The target is nucleoporin Nup43, from Entelegynae.

Target sequence: MSIVKIKFVSRKISKIRFQPKNSSVFVTGSYNDDANQISVWKFPDPSSHMDDEDDVGCIDDDPQIVSTKPFNGCVTDLKVPSDDLIFASSSLGSIFLFKYSEEKLQCIHTWEKLHKFHNSPASTTGISIKGQDVASVGEDGKLCLFNFNVDQNVKEIADADLCSFTSVTYLRHHEIVAGNSLGYLRLWDLRTNIDAPSSLLSLSREQTGISCMNTHPTQSHILATGYDDGTLCIWDMRQDRKPTSHFEGHSAAVTELLFHPTNPDFLYTSSFDSCVWQWDASGLRNPVSIFNTPMDPQEKNFTKGNPWLNCDAHKHKLEITALSGQTWTCVNTLDISGTTLIWGTDNEELCILNDVIV

Starting minibinder: SELEALTEYVSEHAKRLLKYRVKHGEKLNFTRTYKLYAKSGRVYEVEITLYKSEDGTPTIEVYLLDGSRRLLKRFRIDRKTLEVTELKS

The predicted pose of the binder on its target:
């Protein structure tokens, strides 16, 4: 197990995301009281370090900023759907689209004041992108829908919820789920009349707010939700309107969770409790293999097919590994690419863990 | 004690922030706020103000507050000495 590398960056990091096609490049967004920015970082090319031992002990594998742009408001959500596009949402109710090419950032589009209260801005608290379609939600309880490649009016559902939304994701091209500050999930089917009241799902009457959510990268009907009290839930959105399982996870709000993009038997969580955890469900993959007869071995692999759907019956086989030390400040965000995990803190640190076991 | 550990943690953060901003020539007139979470479950708040003193020396002042925003400690660090000077409320 490698040692966590800590880089002081003089800014509180609210969101961090790798590029999907170039895992040596990632993006950070800040949320300081004074001034904020979007920054693109690049890890050094390993092949460019083959030539010189004269700088022994000075060989620097730290990522470096290659481009930075000022950002209006706090960065509240960040999505990097391709090598050249970066979407960032603002505490001032806007969404910005940046193009990144030739190591340069350029803001190419702005959707201003999508989220607002009567006399003040409302934060855009979540964005999700599917294809060219964008969904955004905010503190104002509004859902906004638009296509980022066409000059069309934004579709607004102004009374989508009576309380603040905290997160949103597409399940499919035509299905959207959003979490709110009271812990309810709201679902929309875009093929129907989306102005009608949406479906509601809840964990319990004593639930806390949903703080984050994410889908399984290859099975989009599997949704993970994190809560203000540190609870985690796994949902099978094809099944009944209740979670498949839930866990008393962190001791404070889950700030972000995601499945590993290429090995989604692993889940990563960050929290206000300063912890970064790896959740390993791989041991749940074949729970009924001992009951198959010798003559039908392939049938033992058909039970559910995804280990996250087996968690409730076999919680003792779910392995949790603490990847960070406990400190004084919350961890706001994390991302993983290959075996490299990165996260950002309120202590103005970028943290890097290489060689994560997956 | 928890307050001593908190003070040391915040002092080191303040020194890092001061050094970074001076080294990179970045803006020095701002205030930042932080929430800190102790293992005991207690929540603290910290206000850090970075400025230039009268002689032009980059300086940082720190306010440590409890969960009810009551002042626990106030101190100052300047770029010349990097010494923590406790200030009376």
């Amino acid at each position: 197990m490698s040692i966590v590398k800590i880089k002081f960056v003089s800014r509180k990091i609210s969101k961090i995301r790798f590029q999907p096609k170039n895992s040596s490049v990632f993006v950070t967004g800040s949320y300081n009281d004074d001034a904020n920015q979007i920054s693109v970082w690049k890890f050094p090319d390993p092949s460019s370090h083959m030539d010189d031992e004269d700088d022994v002990g000075c060989i620097d594998d730290d990522p470096q900023i290659v481009s930075t742009k000022p950002f209006n408001g706090c960065v509240t959500d960040l999505k990097v759907p391709s090598d050249d596009l970066i979407f960032a949402s603002s505490s001032l109710g806007s969404i910005f689209l940046f193009k990144y090419s030739e190591e340069k950032l350029q803001c190419i589009h702005t959707w201003e004041k999508l989220h607002k209260f009567h006399n003040s801005p409302a934060s855009t608290t979540g964005i999700s992108i599917k294809g060219q379609d964008v969904a955004s939600v905010g503190e104002d309880g509004k859902l906004c829908l638009f296509n980022f490649n066409v000059d069309q009016n934004v579709k607004e559902i102004a009374d989508a919820d009576l309380c603040s939304f905290t997160s949103v994701t597409y399940l499919r091209h035509h299905e959207i789920v959003a979490g709110n500050s009271l812990g309810y999930l709201r679902l929309w089917d875009l093929r129907t009349n989306i102005d009608a009241p949406s479906s509601l799902l809840s964990l319990s009457r004593e639930q806390t707010g949903i703080s984050c959510m994410n889908t399984h990268p290859t099975q989009s009907h599997i949704l993970a939700t994190g809560y203000d009290d540190g609870t985690l839930c796994i949902w099978d959105m094809r099944q009944d309107r209740k979670p498949t399982s839930h866990f008393e996870g962190h001791s404070a709000a889950v700030t972000e969770l995601l499945f590993h993009p290429t090995n989604p038997d692993f889940l990563y969580t960050s929290s206000f409790d300063s912890c970064v955890w790896q959740w390993d469900a791989s041991g749940l993959r074949n729970p009924v293999s001992i009951f198959n007869t010798p003559m039908d071995p392939q049938e033992k692999n058909f039970t559910k097919g995804n280990p996250w759907l087996n968690c409730d019956a076999h919680k003792h086989k779910l392995e949790i590994t603490a990847l960070s030390g406990q400190t004084w400040t919350c961890v706001n965000t994390l991302d993983i690419s290959g075996t490299t995990l990165i996260w950002g803190t309120d202590n103005e640190e970028l943290c890097i863990l290489n060689d994560v076991i997956v | 004690s928890e307050l001593e550990a908190l003070t040391e943690y915040v002092s080191e953060h303040a020194k890092r922030l001061l050094k970074y901003r001076v080294k990179h020539g970045e803006k020095l007139n701002f205030t930042r706020t932080y929430k800190l979470y102790a293992k005991s479950g207690r929540v603290y708040e910290v206000e850090i103000t970075l400025y230039k003193s009268e002689d032009g020396t980059p300086t940082i002042e720190v306010y440590l507050l409890d969960g009810s925003r009551r002042l626990l400690k106030r101190f100052r660090i300047d770029r010349k000495t990097l010494e923590v000077t406790e200030l009376k409320s």

Every structure and effect described here is a computational prediction, judged at the interface rather than measured.

## Trial 1: His13

Problem: The binder's His13, on its first helix, lies against target Phe8 and hydrogen bonds to Asn347 and Glu348. What does His13 to Tyr do?

Solution: The predicted effect is negative, so His stays. Tyr still meets Phe8 and bonds to the Asn347 backbone, but loses Glu348. The smaller imidazole probably suits this polar spot better.

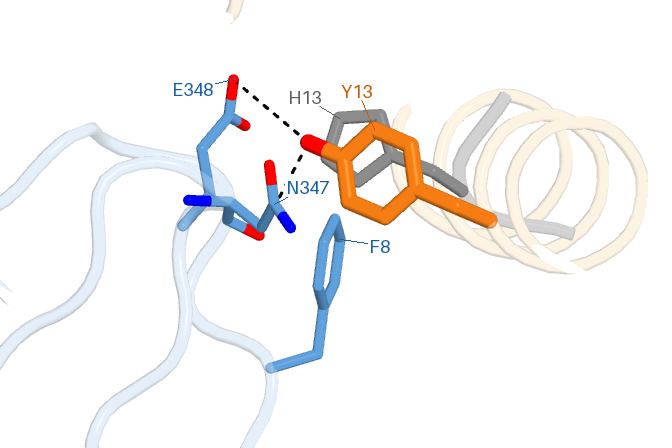
His13 to Tyr near target Phe8, Asn347 and Glu348, with the old side chain gray, the new one orange and target residues blue. Only one of the repeated predictions is pictured each time, with dashes for its possible hydrogen bonds; the discussion ignores those that don't recur across predictions.

## Trial 2: Tyr37

Problem: Tyr37, on the binder's first strand, pairs backbone to backbone with target Trp328. How does Tyr37 to Ala fare?

Solution: It gives a better predicted binder and becomes the running best. Ala only grazes target Phe272, Trp328 and Cys330, but binder Lys35 gains a backbone hydrogen bond to target Asp346. Removing the ring may let the strand settle closer.

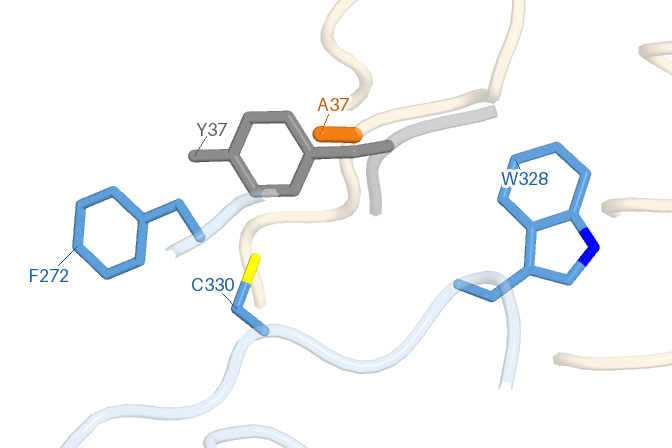
Tyr37 to Ala beside target Phe272, Trp328 and Cys330.

## Trial 3: Ala5 and Leu36

Problem: The binder's helix residue Ala5 brushes target Trp328, and its strand residue Leu36 rests against it. What follows from Ala5 to Gly with Leu36 to Phe?

Solution: The predicted effect is positive, and both edits carry forward. Gly remains peripheral, while Phe reaches target Asn347 as well as Trp328. The broader ring may fill this space better, though neither edit is tested alone.

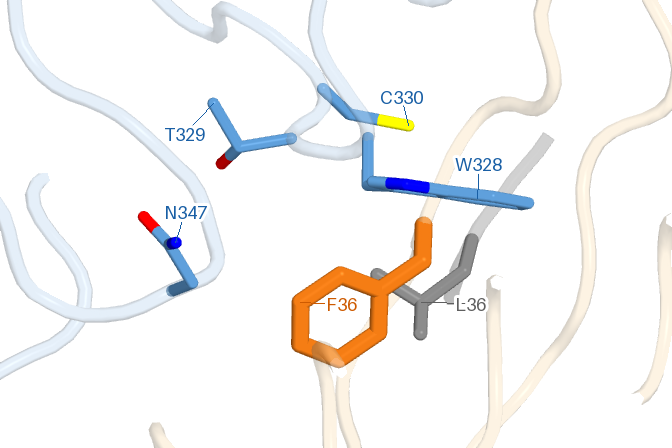
Leu36 to Phe among target Trp328, Thr329, Cys330 and Asn347.

## Trial 4: Arg16

Problem: The binder's Arg16, on the helix, lies along target Phe8 and forms a salt bridge with Glu349. What about Arg16 to Asp?

Solution: This is a far poorer predicted binder than the running best. Asp hardly reaches Phe8, and the salt bridge disappears. A short acid near a glutamate likely trades attraction for repulsion.

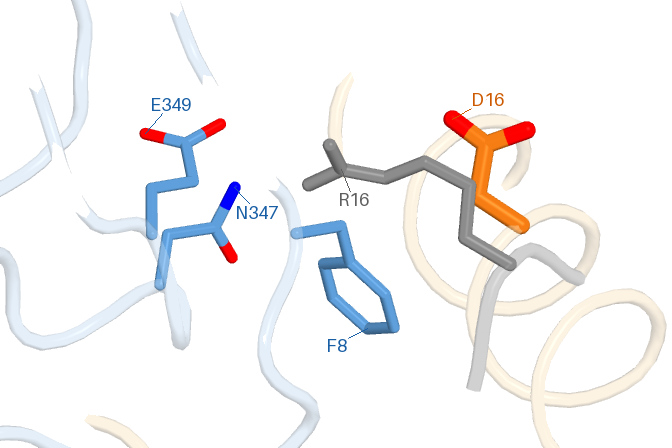
Arg16 to Asp near target Phe8, Asn347 and Glu349.

## Trial 5: Leu6 and Tyr9

Problem: Binder helix residues Leu6 and Tyr9 both press on target Trp328, and Tyr9 hydrogen bonds to Asn347. How do Leu6 to Arg and Tyr9 to Met fare together?

Solution: The predicted effect is negative, and both are dropped. Met keeps the Trp328 contact without the hydrogen bond, while Arg only skims the indole. Losing leucine's nonpolar cover is a plausible cause, but the edits cannot be separated.

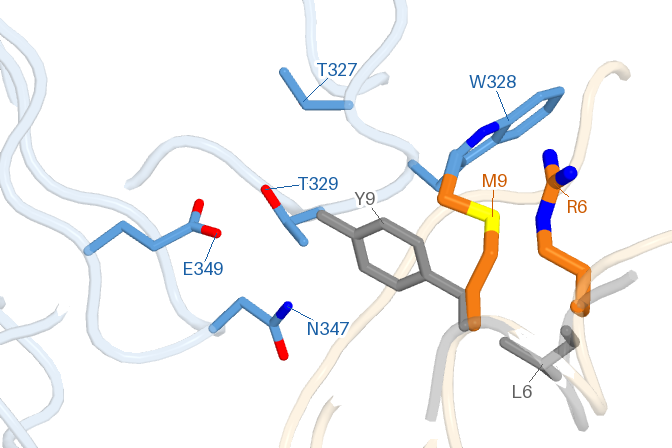
Tyr9 to Met and Leu6 to Arg around target Trp328 and Asn347.

## Trial 6: Tyr20 and Thr31

Problem: The binder's Tyr20, on the helix, covers target Phe8 and Ser10, while its strand residue Thr31 grazes Asp33 and Asp34. What comes of Tyr20 to Val with Thr31 to Arg?

Solution: The pair makes a much poorer predicted binder and is discarded. Val keeps Phe8 but loses Ser10, and Arg forms no salt bridge with either aspartate. The lost aromatic surface may matter, though either edit could be responsible.

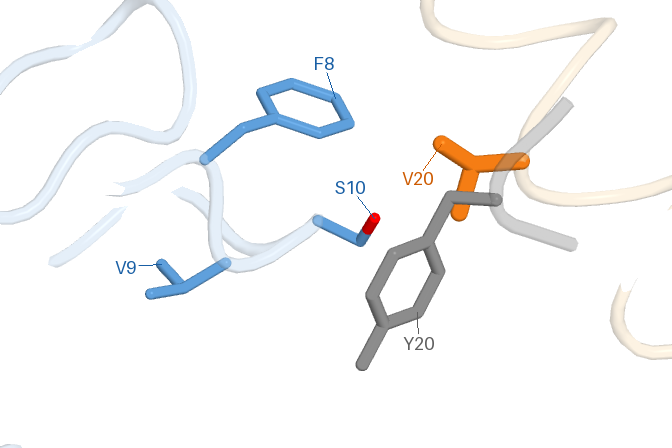
Tyr20 to Val beside target Phe8, Val9 and Ser10.

## Trial 7: Phe30

Problem: Phe30, on the binder's strand, leans on target Asp34. What does Phe30 to Leu change?

Solution: The predicted effect is about neutral, and the running best keeps Phe. Leu makes only faint contact with Asp34, suggesting that a ring against this carboxylate contributes little.

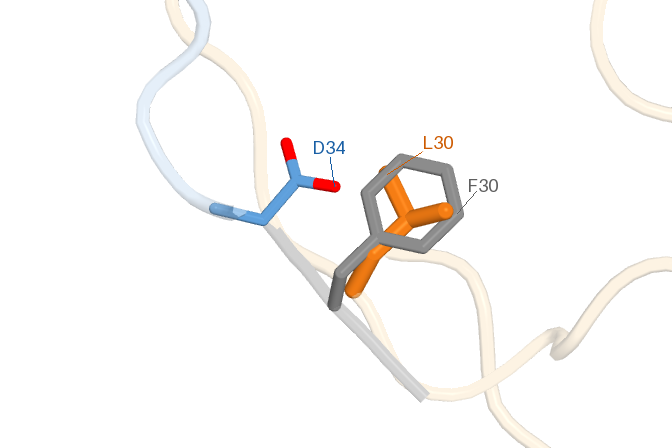
Phe30 to Leu next to target Asp34.

## Trial 8: Tyr9

Problem: The binder's Tyr9 still contacts target Trp328 and hydrogen bonds to Asn347. What happens with Tyr9 to Glu?

Solution: A better predicted binder results, and it becomes the running best. Glu stays against Trp328 but gives up the hydrogen bond, which therefore seems dispensable. The contacts do not explain the gain.

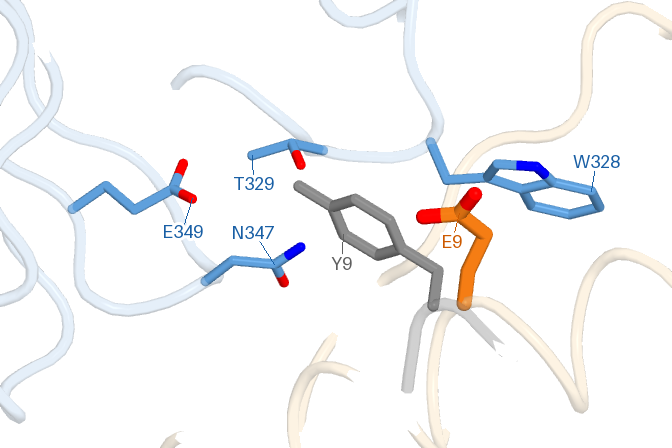
Tyr9 to Glu near target Trp328, Thr329, Asn347 and Glu349.

## Trial 9: Phe30 and Tyr34

Problem: On the binder's strand, Phe30 touches target Asp34, while Tyr34 lies against Lys12 and hydrogen bonds to Glu348. How do Phe30 to Tyr and Tyr34 to Trp fare?

Solution: The predicted effect is strongly negative, so neither is kept. Trp preserves the old contacts, but Tyr30 has no stable partner, and binder Arg32 loses its hydrogen bond to the target's Ser10 backbone. Added bulk at either position may disturb Arg32.

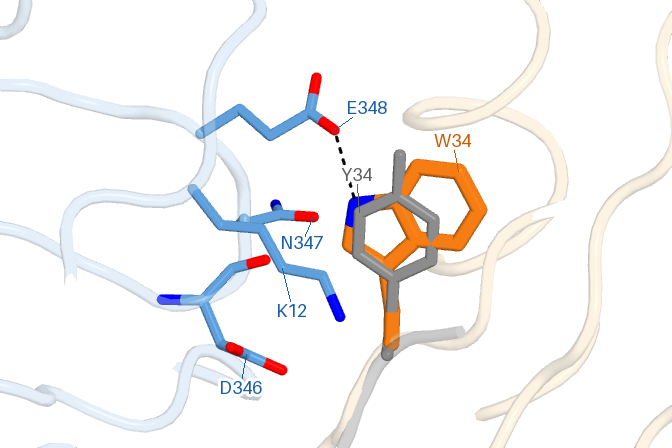
Tyr34 to Trp among target Lys12, Asp346, Asn347 and Glu348.

## Trial 10: Ala37

Problem: In the running best, binder Ala37 sits against target Asp273 and pairs with the Trp328 backbone. What does Ala37 to Val do?

Solution: Val gives a poorer predicted binder, and Ala stays. The backbone pairing survives, but the side chain meets target Cys330 instead of Asp273. Its branched shape may fit awkwardly here.

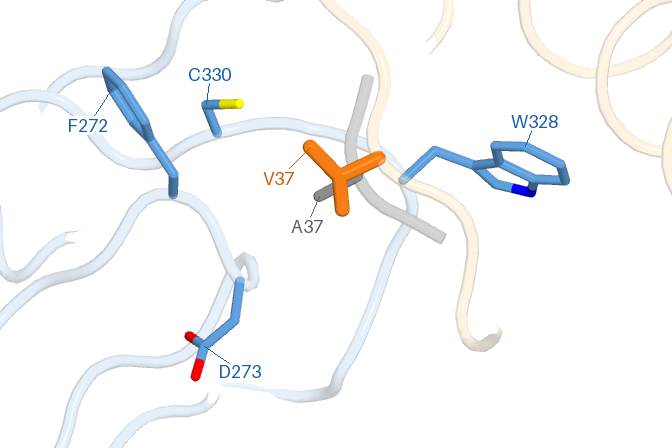
Ala37 to Val near target Phe272, Asp273, Trp328 and Cys330.

## Trial 11: Arg21

Problem: The binder's Arg21, on the helix, hydrogen bonds to both the backbone and side chain of target Ser10. What follows from Arg21 to Glu?

Solution: The predicted effect is strongly negative, and the edit is dropped. The variant cannot be placed reliably on the target, so its contacts are unknown. Glu presumably cannot replace arginine's long reach and hydrogen bond donors.

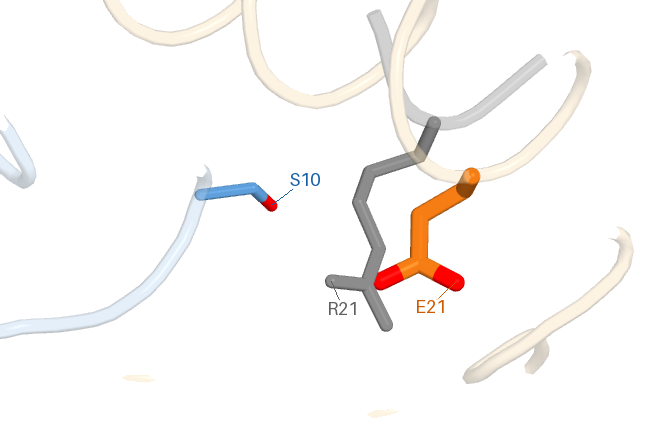
Arg21 to Glu near target Ser10, with the variant laid onto the earlier design's pose.

## Trial 12: Glu2 and Ala37

Problem: The binder's helix residue Glu2 grazes target Trp328, while Ala37 touches Asp273 and pairs with Trp328. What about Glu2 to Arg with Ala37 to Arg?

Solution: Together they make a poorer predicted binder, leaving the running best unchanged. Arg2 finds no lasting contact. Arg37 adds a hydrogen bond to the Asp273 backbone, but binder Leu6, Phe36 and Ala38 all lose their packing against Trp328. That loss probably outweighs the bond, whichever edit causes it.

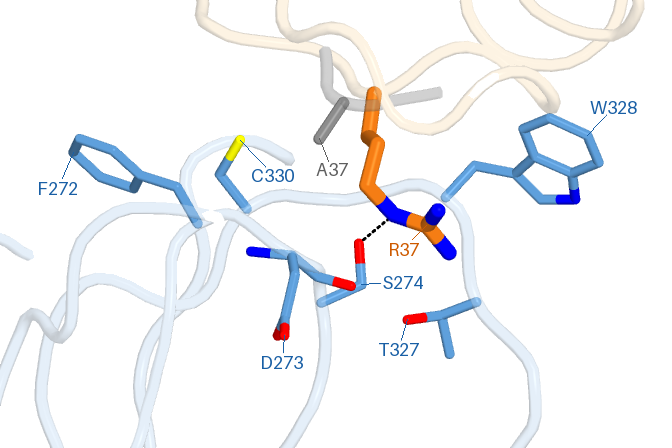
Ala37 to Arg near target Phe272, Asp273 and Trp328.

## Trial 13: Ala37

Problem: Binder Ala37 retains its contact with target Asp273 and its backbone bond to Trp328. How does Ala37 to Pro fare?

Solution: The predicted effect is roughly neutral, so Ala remains. Pro nestles against target Phe272, Asp273, Trp328, Thr329 and Cys330, but it has no amide hydrogen and the backbone bond is lost. The extra packing may offset that loss.

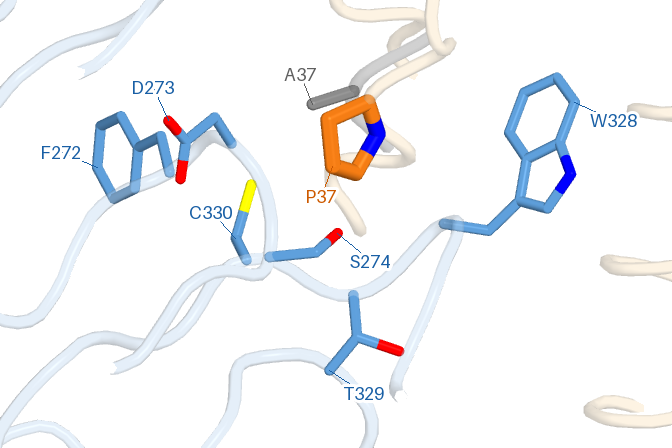
Ala37 to Pro among target Phe272, Asp273, Trp328, Thr329 and Cys330.

## What the target wants

The best design comes from trial 8 and is a far better predicted binder than the start, with a confidently modelled interface. It carries Ala5 to Gly, Tyr9 to Glu, Leu36 to Phe and Tyr37 to Ala.

Its sequence: SELEGLTEEVSEHAKRLLKYRVKHGEKLNFTRTYKFAAKSGRVYEVEITLYKSEDGTPTIEVYLLDGSRRLLKRFRIDRKTLEVTELKS

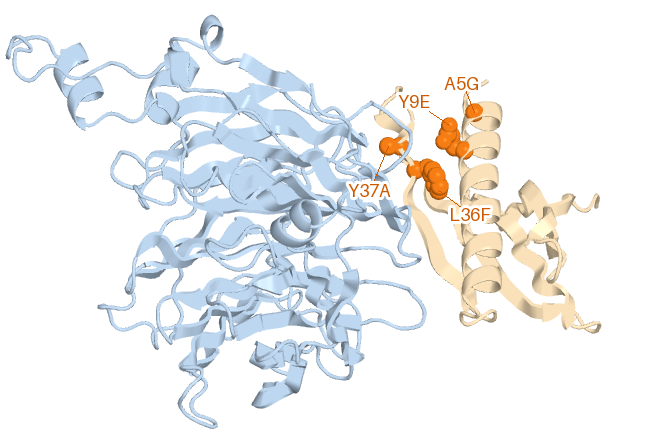
The final complex, with the target pale blue, the binder pale orange and side chains that differ from the start as orange spheres.

The predictions favor surrounding target Trp328 with binder Leu6, Glu9, Phe36 and Ala38, and keeping position 37 compact, as Ala or Pro rather than Tyr or Val. Around target Phe8, they favor His13, Leu17 and an aromatic at 20, with Arg16 reaching target Glu349 and Arg21 bonding to target Ser10. Binder Arg32, Thr33 and Tyr34 supply polar contacts to target Lys12, Asp33, Asp34 and Glu348, although none is varied alone. Binder position 30 accepts Phe or Leu.

The clearest thing to avoid is an acid at binder position 16 or 21. The predictions also disfavor Tyr at 13 and, less certainly because the edits come in pairs, Arg at 6 or 37, Val at 20, and enlarging 30 and 34 together.